# Side-chain edits in a minibinder against a Bacteroides transposase domain protein

Exposed aromatic rings lie among lysines, arginines and acidic residues at this largely helical site, so a binder must cover hydrophobic surface while accommodating nearby charges. The target is a Bacteroides protein containing a transposase IS116/IS110/IS902 C-terminal domain. All structures and outcomes come from computational prediction, not measurement.

Target sequence: MESRKRLSTFDKGDNCKSSVSQTVARSRSSILSQLDAQIANLEHEIEALIQSFPELSRNYQILISIVGVGPVTGCELIIKTENFRKLDTARKCASYAGIAPYPNESGTKKHKHKISPMGDKQLKTLLFLCARSAKDHNKEMRLYFLKKYEVEKKHFFVVMNNIANKLLRLIYNLI

Starting binder sequence: DEDLFDIESMIEEMKKFRKDFGDDNPVFYNLMMSDMIKEAMKIMGDDEDAHEELLNYLIDEFGEETAKRKMSKHQ

Structure prediction before any mutation:
């Protein structure tokens, strides 16, 4: 009897938690929607500012023309490179973002990932998101992914890092 | 050669990815993990031992309900 009542109390508590959770979830959703709207407004203002300067707008349009590279990544690259005046090669940009390939040394005793890799984590994340989109939507990158991952059995993260570097090289060839 | 994989090396890659991104960007981490699980299951095929090993790792990482949902999505 008491164990059964306790389980029922948990179930009723679940109903109370569910009602409170729905109220908290609705309030959280409203706050997130407001933040999303503010972020979208700021992104639009940044994009408009970039497009108001012809030299920035030229590079921005080239960046977003690449399937897999979107407005946020395009703006971030322009900002981080100061319109490609800094990091003026794909290799320099890859090193700055922390996606440059390092020589494969003996892996048994050396843990290269334990040495804090230099890199801008936000740019690295954006480039991996570009690689993720390109893996599915960019014909050349999709074919590269299928070859490296499904046929050659290379590790997923290695293939994605390589796609990010291929996208950077494409960007720098078009700029 | 050393970039070739089996399920143990795929799990090790997932652990490395968690260390790099798990705490700093959880939305990105979850998106990439879902992609990694999807692609791992394509390569494992019908290997029941590999499926069990992956499931056990995902249970440790996400809990049983979430782990089963992530794997069943790509069955």
């Amino acid at each position: 009897m008491e164990s059964r009542k306790r389980l029922s109390t948990f179930d009723k508590g679940d109903n109370c938690k569910s009602s409170v959770s729905q109220t908290v979830a609705r309030s959280r959703s409203s706050i997130l929607s407001q933040l999303d709207a503010q972020i979208a407004n700021l992104e639009h203002e940044i994009e408009a500012l970039i497009q108001s300067f012809p030299e920035l707008s030229r590079n921005y349009q080239i960046l977003i023309s690449i399937v897999g590279v979107g407005p946020v990544t395009g703006c971030e690259l322009i900002i981080k490179t100061e319109n490609f005046r800094k990091l003026d090669t794909a290799r320099k940009c890859a090193s700055y973002a922390g996606i440059a390939p390092y020589p494969n040394e003996s892996g048994t005793k050396k843990h290269k990932h334990k040495i804090s890799p230099m890199g801008d984590k936000q740019l690295k994340t954006l480039l991996f998101l570009c690689a993720r989109s390109a893996k599915d939507h960019n014909k050349e990158m999709r074919l590269y992914f299928l070859k490296k991952y499904e046929v050659e059995k290379k590790h997923f993260f290695v293939v994605m890092n390589n796609i990010a570097n291929k996208l950077l090289r494409l960007i720098y060839n078009l700029i | 050669d050393e970039d070739l994989f089996d399920i143990e090396s795929m799990i090790e890659e997932m652990k490395k990815f968690r260390k790099d991104f798990g705490d700093d960007n959880p939305v990105f981490y979850n998106l990439m993990m879902s992609d990694m699980i999807k692609e791992a299951m394509k390569i494992m095929g019908d290997d029941e031992d590999a499926h069990e090993e992956l499931l056990n790792y995902l249970i440790d990482e996400f809990g049983e309900e979430t782990a089963k949902r992530k794997m069943s999505k790509h069955q």

The 75-residue binder meets the site mainly through its first two helices. Each variant is compared with the reference, the best design up to that point.

## 1. F28H

Binder F28, in helix 2, rests against target T125, F128 and L129. With histidine there, predicted binding is far worse than for the reference. The model cannot place this binder reliably, probably because the smaller, polar ring suits that hydrophobic patch poorly.

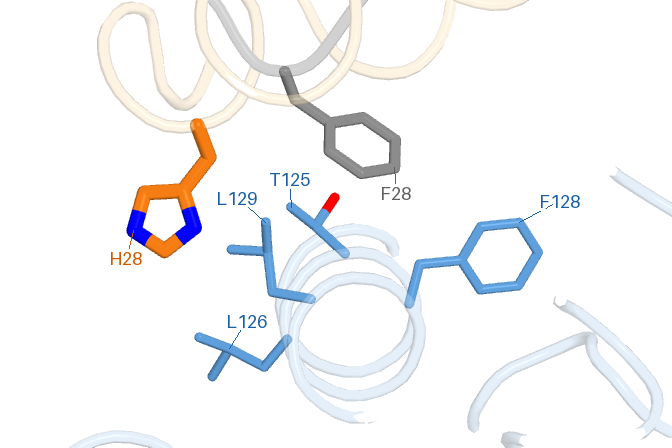
F28H beside target T125, L126, F128 and L129, with the old side chain gray, the new one orange and target residues blue. Each close-up shows one of several predicted models, with close polar atoms joined by dashes; the text counts only contacts that most of the models share.

## 2. F28R

Arginine replaces the same binder ring over target T125, F128 and L129. This variant is predicted to engage the target much less strongly than the reference. Its placement is also uncertain, and burying a charge against nonpolar side chains is a likely cost.

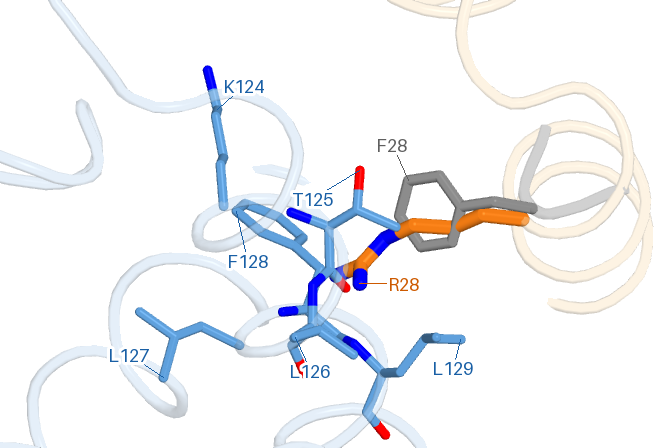
F28R laid onto the reference pose, with target K124, T125, F128, L129 and their neighbors.

## 3. D20E

Binder D20, in helix 1, has no persistent contact with the target. When it becomes glutamate, predicted binding rises sharply. E20 forms a salt bridge with target K124 and a backbone hydrogen bond to target K121, although binder E2 loses its hydrogen bond to target N104. The extra methylene probably brings the carboxylate within reach of K124. This variant becomes the reference.

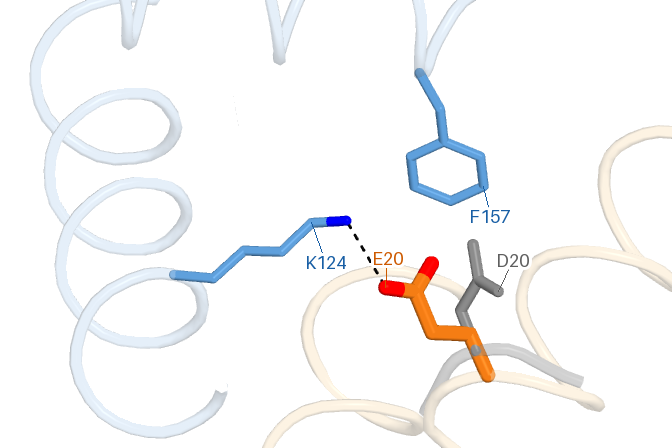
D20E with target K124 and F157.

## 4. E13Q

Binder E13, in helix 1, touches target H155 and F157 and hydrogen-bonds to the backbone of F156 and F157. In this model, glutamine leaves the binder far worse at binding. The pose changes, and Q13 holds no lasting contact. The shapes are nearly identical, which suggests that the charged carboxylate matters as an acceptor for backbone NH groups.

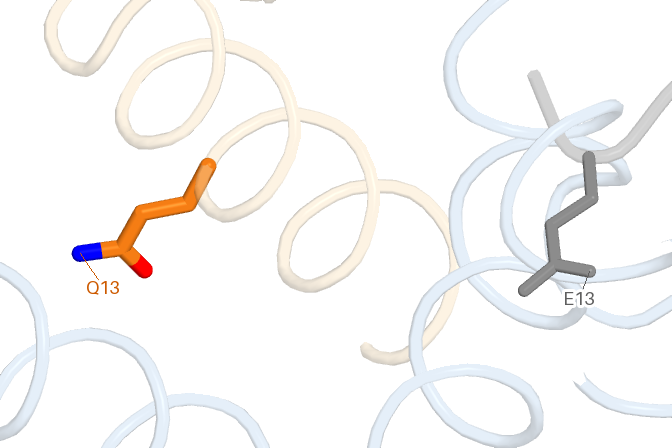
E13Q, with the reference binder laid onto the variant's pose.

## 5. I43L

Binder I43, in helix 2, lies against target Y149 and E150. Leucine here is predicted to help binding. L43 keeps both partners. Elsewhere, binder S9 gains a hydrogen bond to target H155 and binder F17 reaches target F128, while binder K42 approaches the like-charged target R142. Leucine's different branching and greater helix preference may let the binder settle more snugly. The edit joins D20E in the reference.

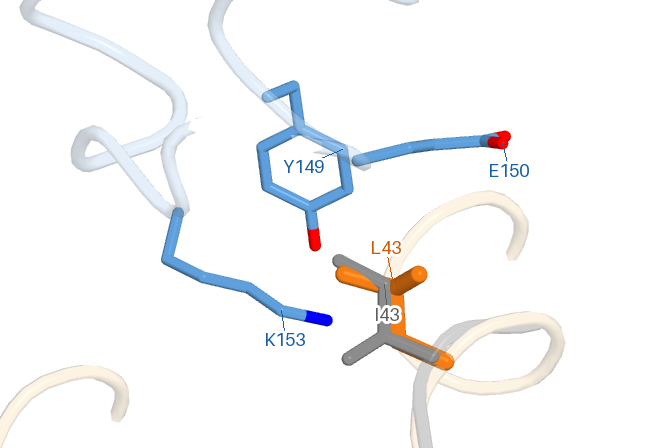
I43L with target Y149, E150 and K153.

## 6. E2P

Binder E2, in the N-terminal loop, makes no sustained target contact in the reference. With proline, predicted binding is far worse. P2 finds no partner either, yet the binder adopts another pose. Proline restricts the backbone, but the contacts do not explain so large an effect.

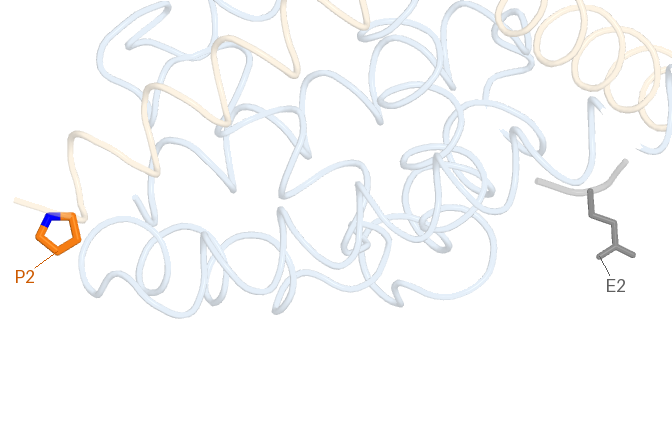
E2P, with the reference binder laid onto the variant's pose.

## 7. D60E

Binder D60 sits in helix 3 without a regular target partner. The glutamate variant is expected to engage the target about as strongly as the reference. E60 likewise stays clear, and binder F17 loses touch with target F128 at no evident cost. The edit is not retained.

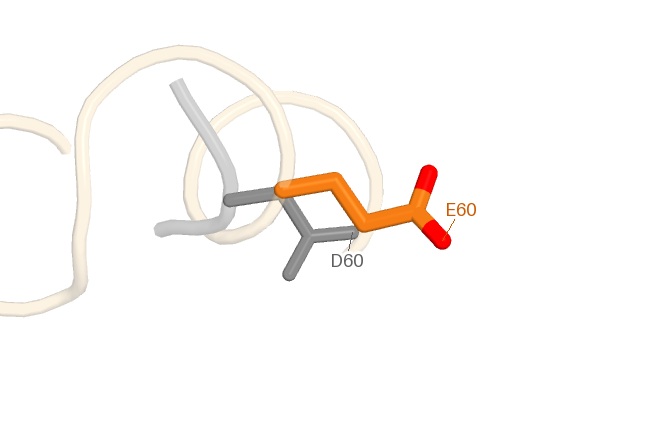
D60E, with no target residue close enough to draw.

## 8. E39D

Binder E39, in helix 2, lies against target F145, Y149 and F156 and forms a salt bridge with K135, close to the target's acidic D136 and E150. Shortening it to aspartate makes predicted binding fall steeply. D39 keeps the salt bridge and aromatic partners and no longer crowds the acids, so its own contacts do not explain the fall. Binder F17 and M33 lose target F128 and F157, respectively, hinting that glutamate's reach helps seat the wider interface.

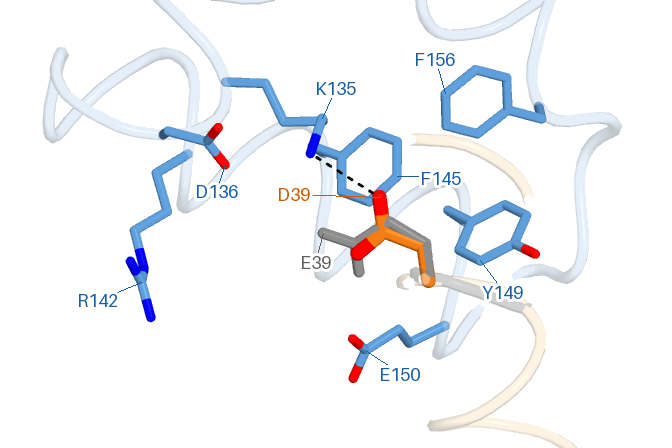
E39D with target K135, F145, Y149, F156 and their neighbors.

## 9. F17Y

Binder F17, in helix 1, touches target F128 and F157. In this model, tyrosine appears to leave the binder worse at binding. Y17 keeps F157 but loses F128. That contact also vanishes harmlessly with D60E, so the cost may instead come from putting a hydroxyl in nonpolar surroundings.

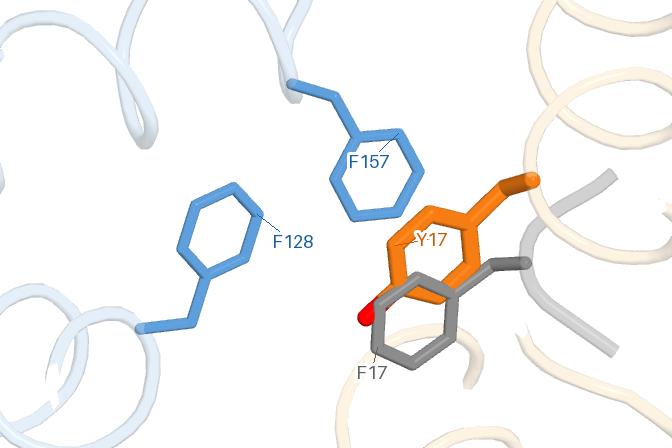
F17Y with target F128 and F157.

## 10. D3F

Binder D3, in the N-terminal loop, has no stable target contact in the reference. Phenylalanine is predicted to hurt binding badly. The binder takes a different pose, with F3 against target E55, outside the original site. An exposed ring may favor this competing arrangement.

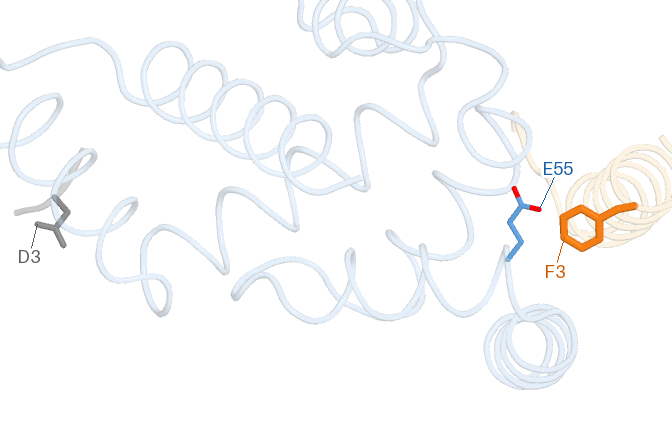
D3F near target E55, with the reference binder laid onto the variant's pose.

## 11. F28N

Asparagine replaces binder F28, which covers target T125, F128 and L129. Predicted binding is far worse than for the reference. No dependable pose emerges, and a short polar amide presumably leaves the patch poorly covered.

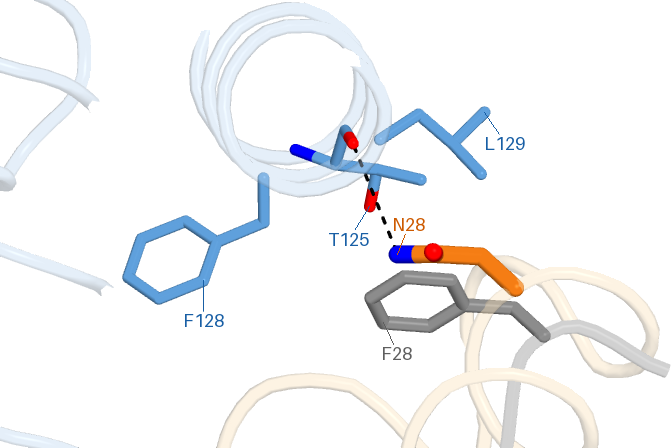
F28N with target T125, F128 and L129.

## 12. F28M

Methionine offers a flexible, nonpolar substitute for binder F28 against target T125, F128 and L129. The variant is predicted to engage the target far less strongly than the reference. M28 retains T125 and L129 but misses F128. Binder F17 and M33 lose target F128 and F157, while binder F21 and V27 pick up target F128 and K5. Together, the variants at this position suggest a need for a ring that is both broad and nonpolar.

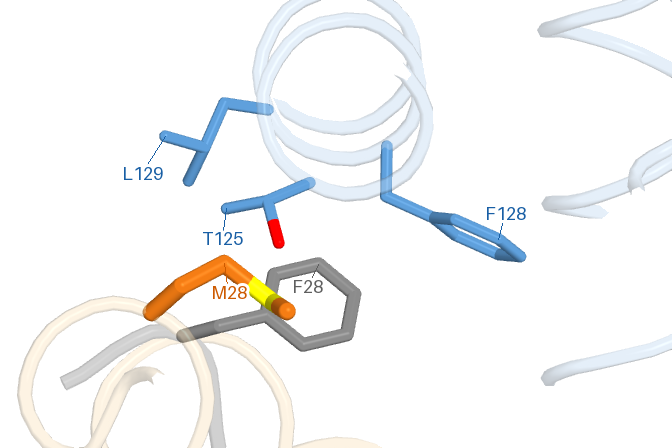
F28M with target T125, F128 and L129.

## 13. E13S

Serine replaces binder E13, which touches target H155, F156 and F157 and hydrogen-bonds to the backbone of both phenylalanines. Predicted binding goes down. The pose shifts, and S13 only grazes H155 and F157, probably being too short to reach the backbone. Why serine costs less than glutamine is unclear from the contacts.

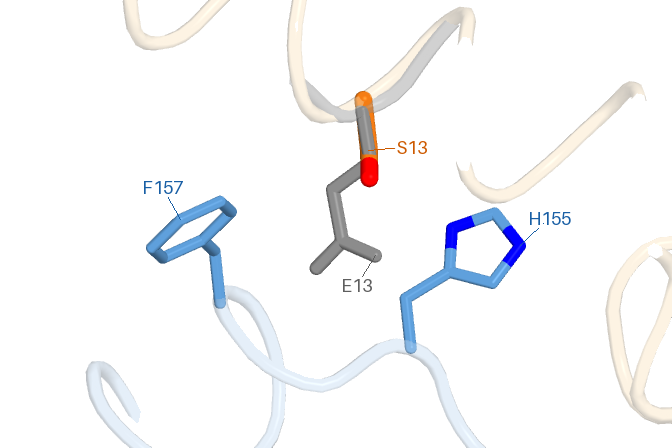
E13S near target H155 and F157, with the reference binder laid onto the variant's pose.

## 14. E13A

Alanine trims binder E13, the partner of target H155, F156 and F157, to a methyl group. In this model, the binder becomes far worse at binding. It moves to another pose, where A13 has no consistent contact. As with glutamine and serine, the missing carboxylate is the likely cause.

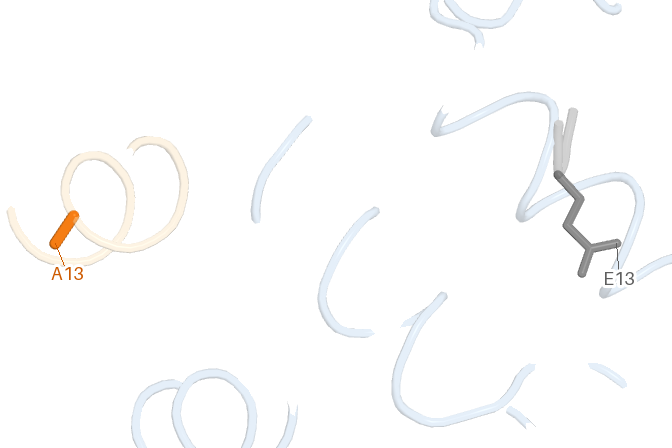
E13A, with the reference binder laid onto the variant's pose.

## 15. E39R

Arginine reverses the charge of binder E39, which pairs with target K135 and rests on F145, Y149 and F156, near D136 and E150. The edit is predicted to hurt binding severely. The model finds no trustworthy placement. Despite the nearby acids, arginine may repel K135 and crowd the rings. Since aspartate also fares poorly, both length and charge probably matter.

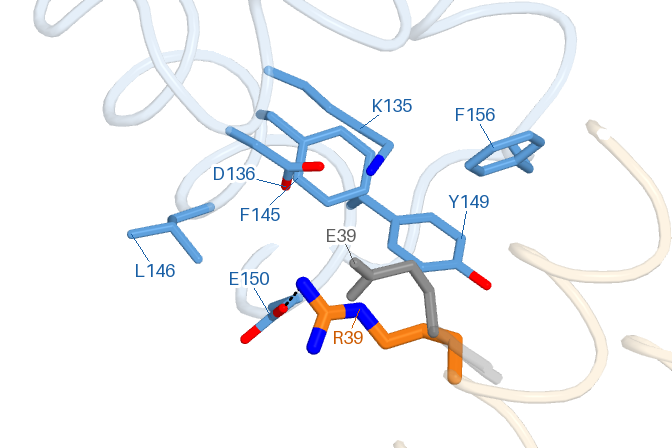
E39R with target K135, D136, F145, L146, Y149, E150 and F156.

## 16. A40L

Binder A40, in helix 2, makes a backbone hydrogen bond to target Y149. With leucine, predicted binding is worse than for the reference. The bond survives, but the larger side chain adds no contact of its own. Binder M10 gains target H155 while binder M33 loses target F157, suggesting that the bulk disturbs the fit.

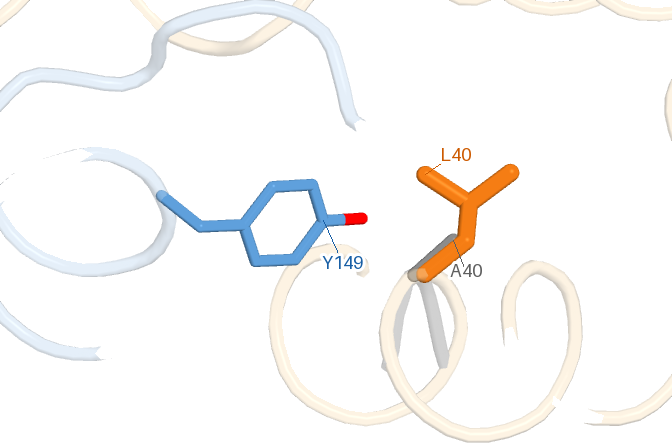
A40L near target Y149, with the reference binder laid onto the variant's pose.

## What the predictions favor

The best design carries D20E and I43L. It has a confidently modelled interface and is predicted to bind far better than the starting binder.

Final binder sequence: DEDLFDIESMIEEMKKFRKEFGDDNPVFYNLMMSDMIKEAMKLMGDDEDAHEELLNYLIDEFGEETAKRKMSKHQ

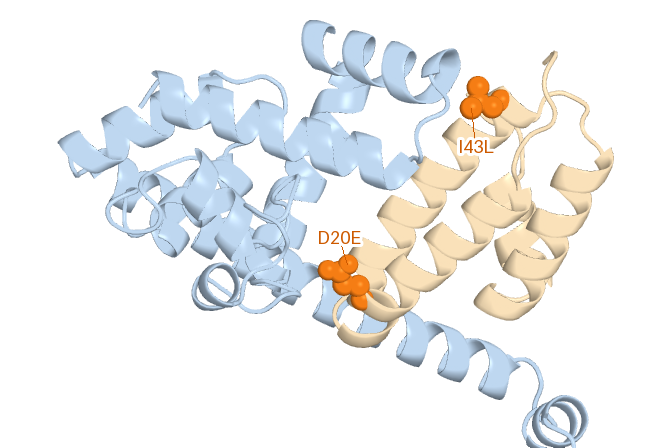
The final complex, with the target pale blue, the binder pale orange and side chains that differ from the start as orange spheres.

The predictions favor a hydrophobic center bordered by acids of the right reach. On the binder, phenylalanine at 28 covers target T125, F128 and L129, phenylalanine at 17 meets target F128 and F157, and leucine at 43 lies on target Y149 and E150. Glutamate is preferred at binder 13 for the target's F156 and F157 backbone, at 20 for target K124, and at 39 for target K135 and the adjacent rings. Binder M32, M33 and M36 add nonpolar contact, and binder D24 and D35 pair with target K121 and R132, though these positions are not varied.

The same predictions argue against shortening, neutralizing or reversing the key glutamates where tested, against polar or nonaromatic residues at binder 28, and against a hydroxyl at 17 or added bulk at 40. Proline at binder 2 and phenylalanine at 3 are also disfavored, even though that loop has no lasting target contact in the final design.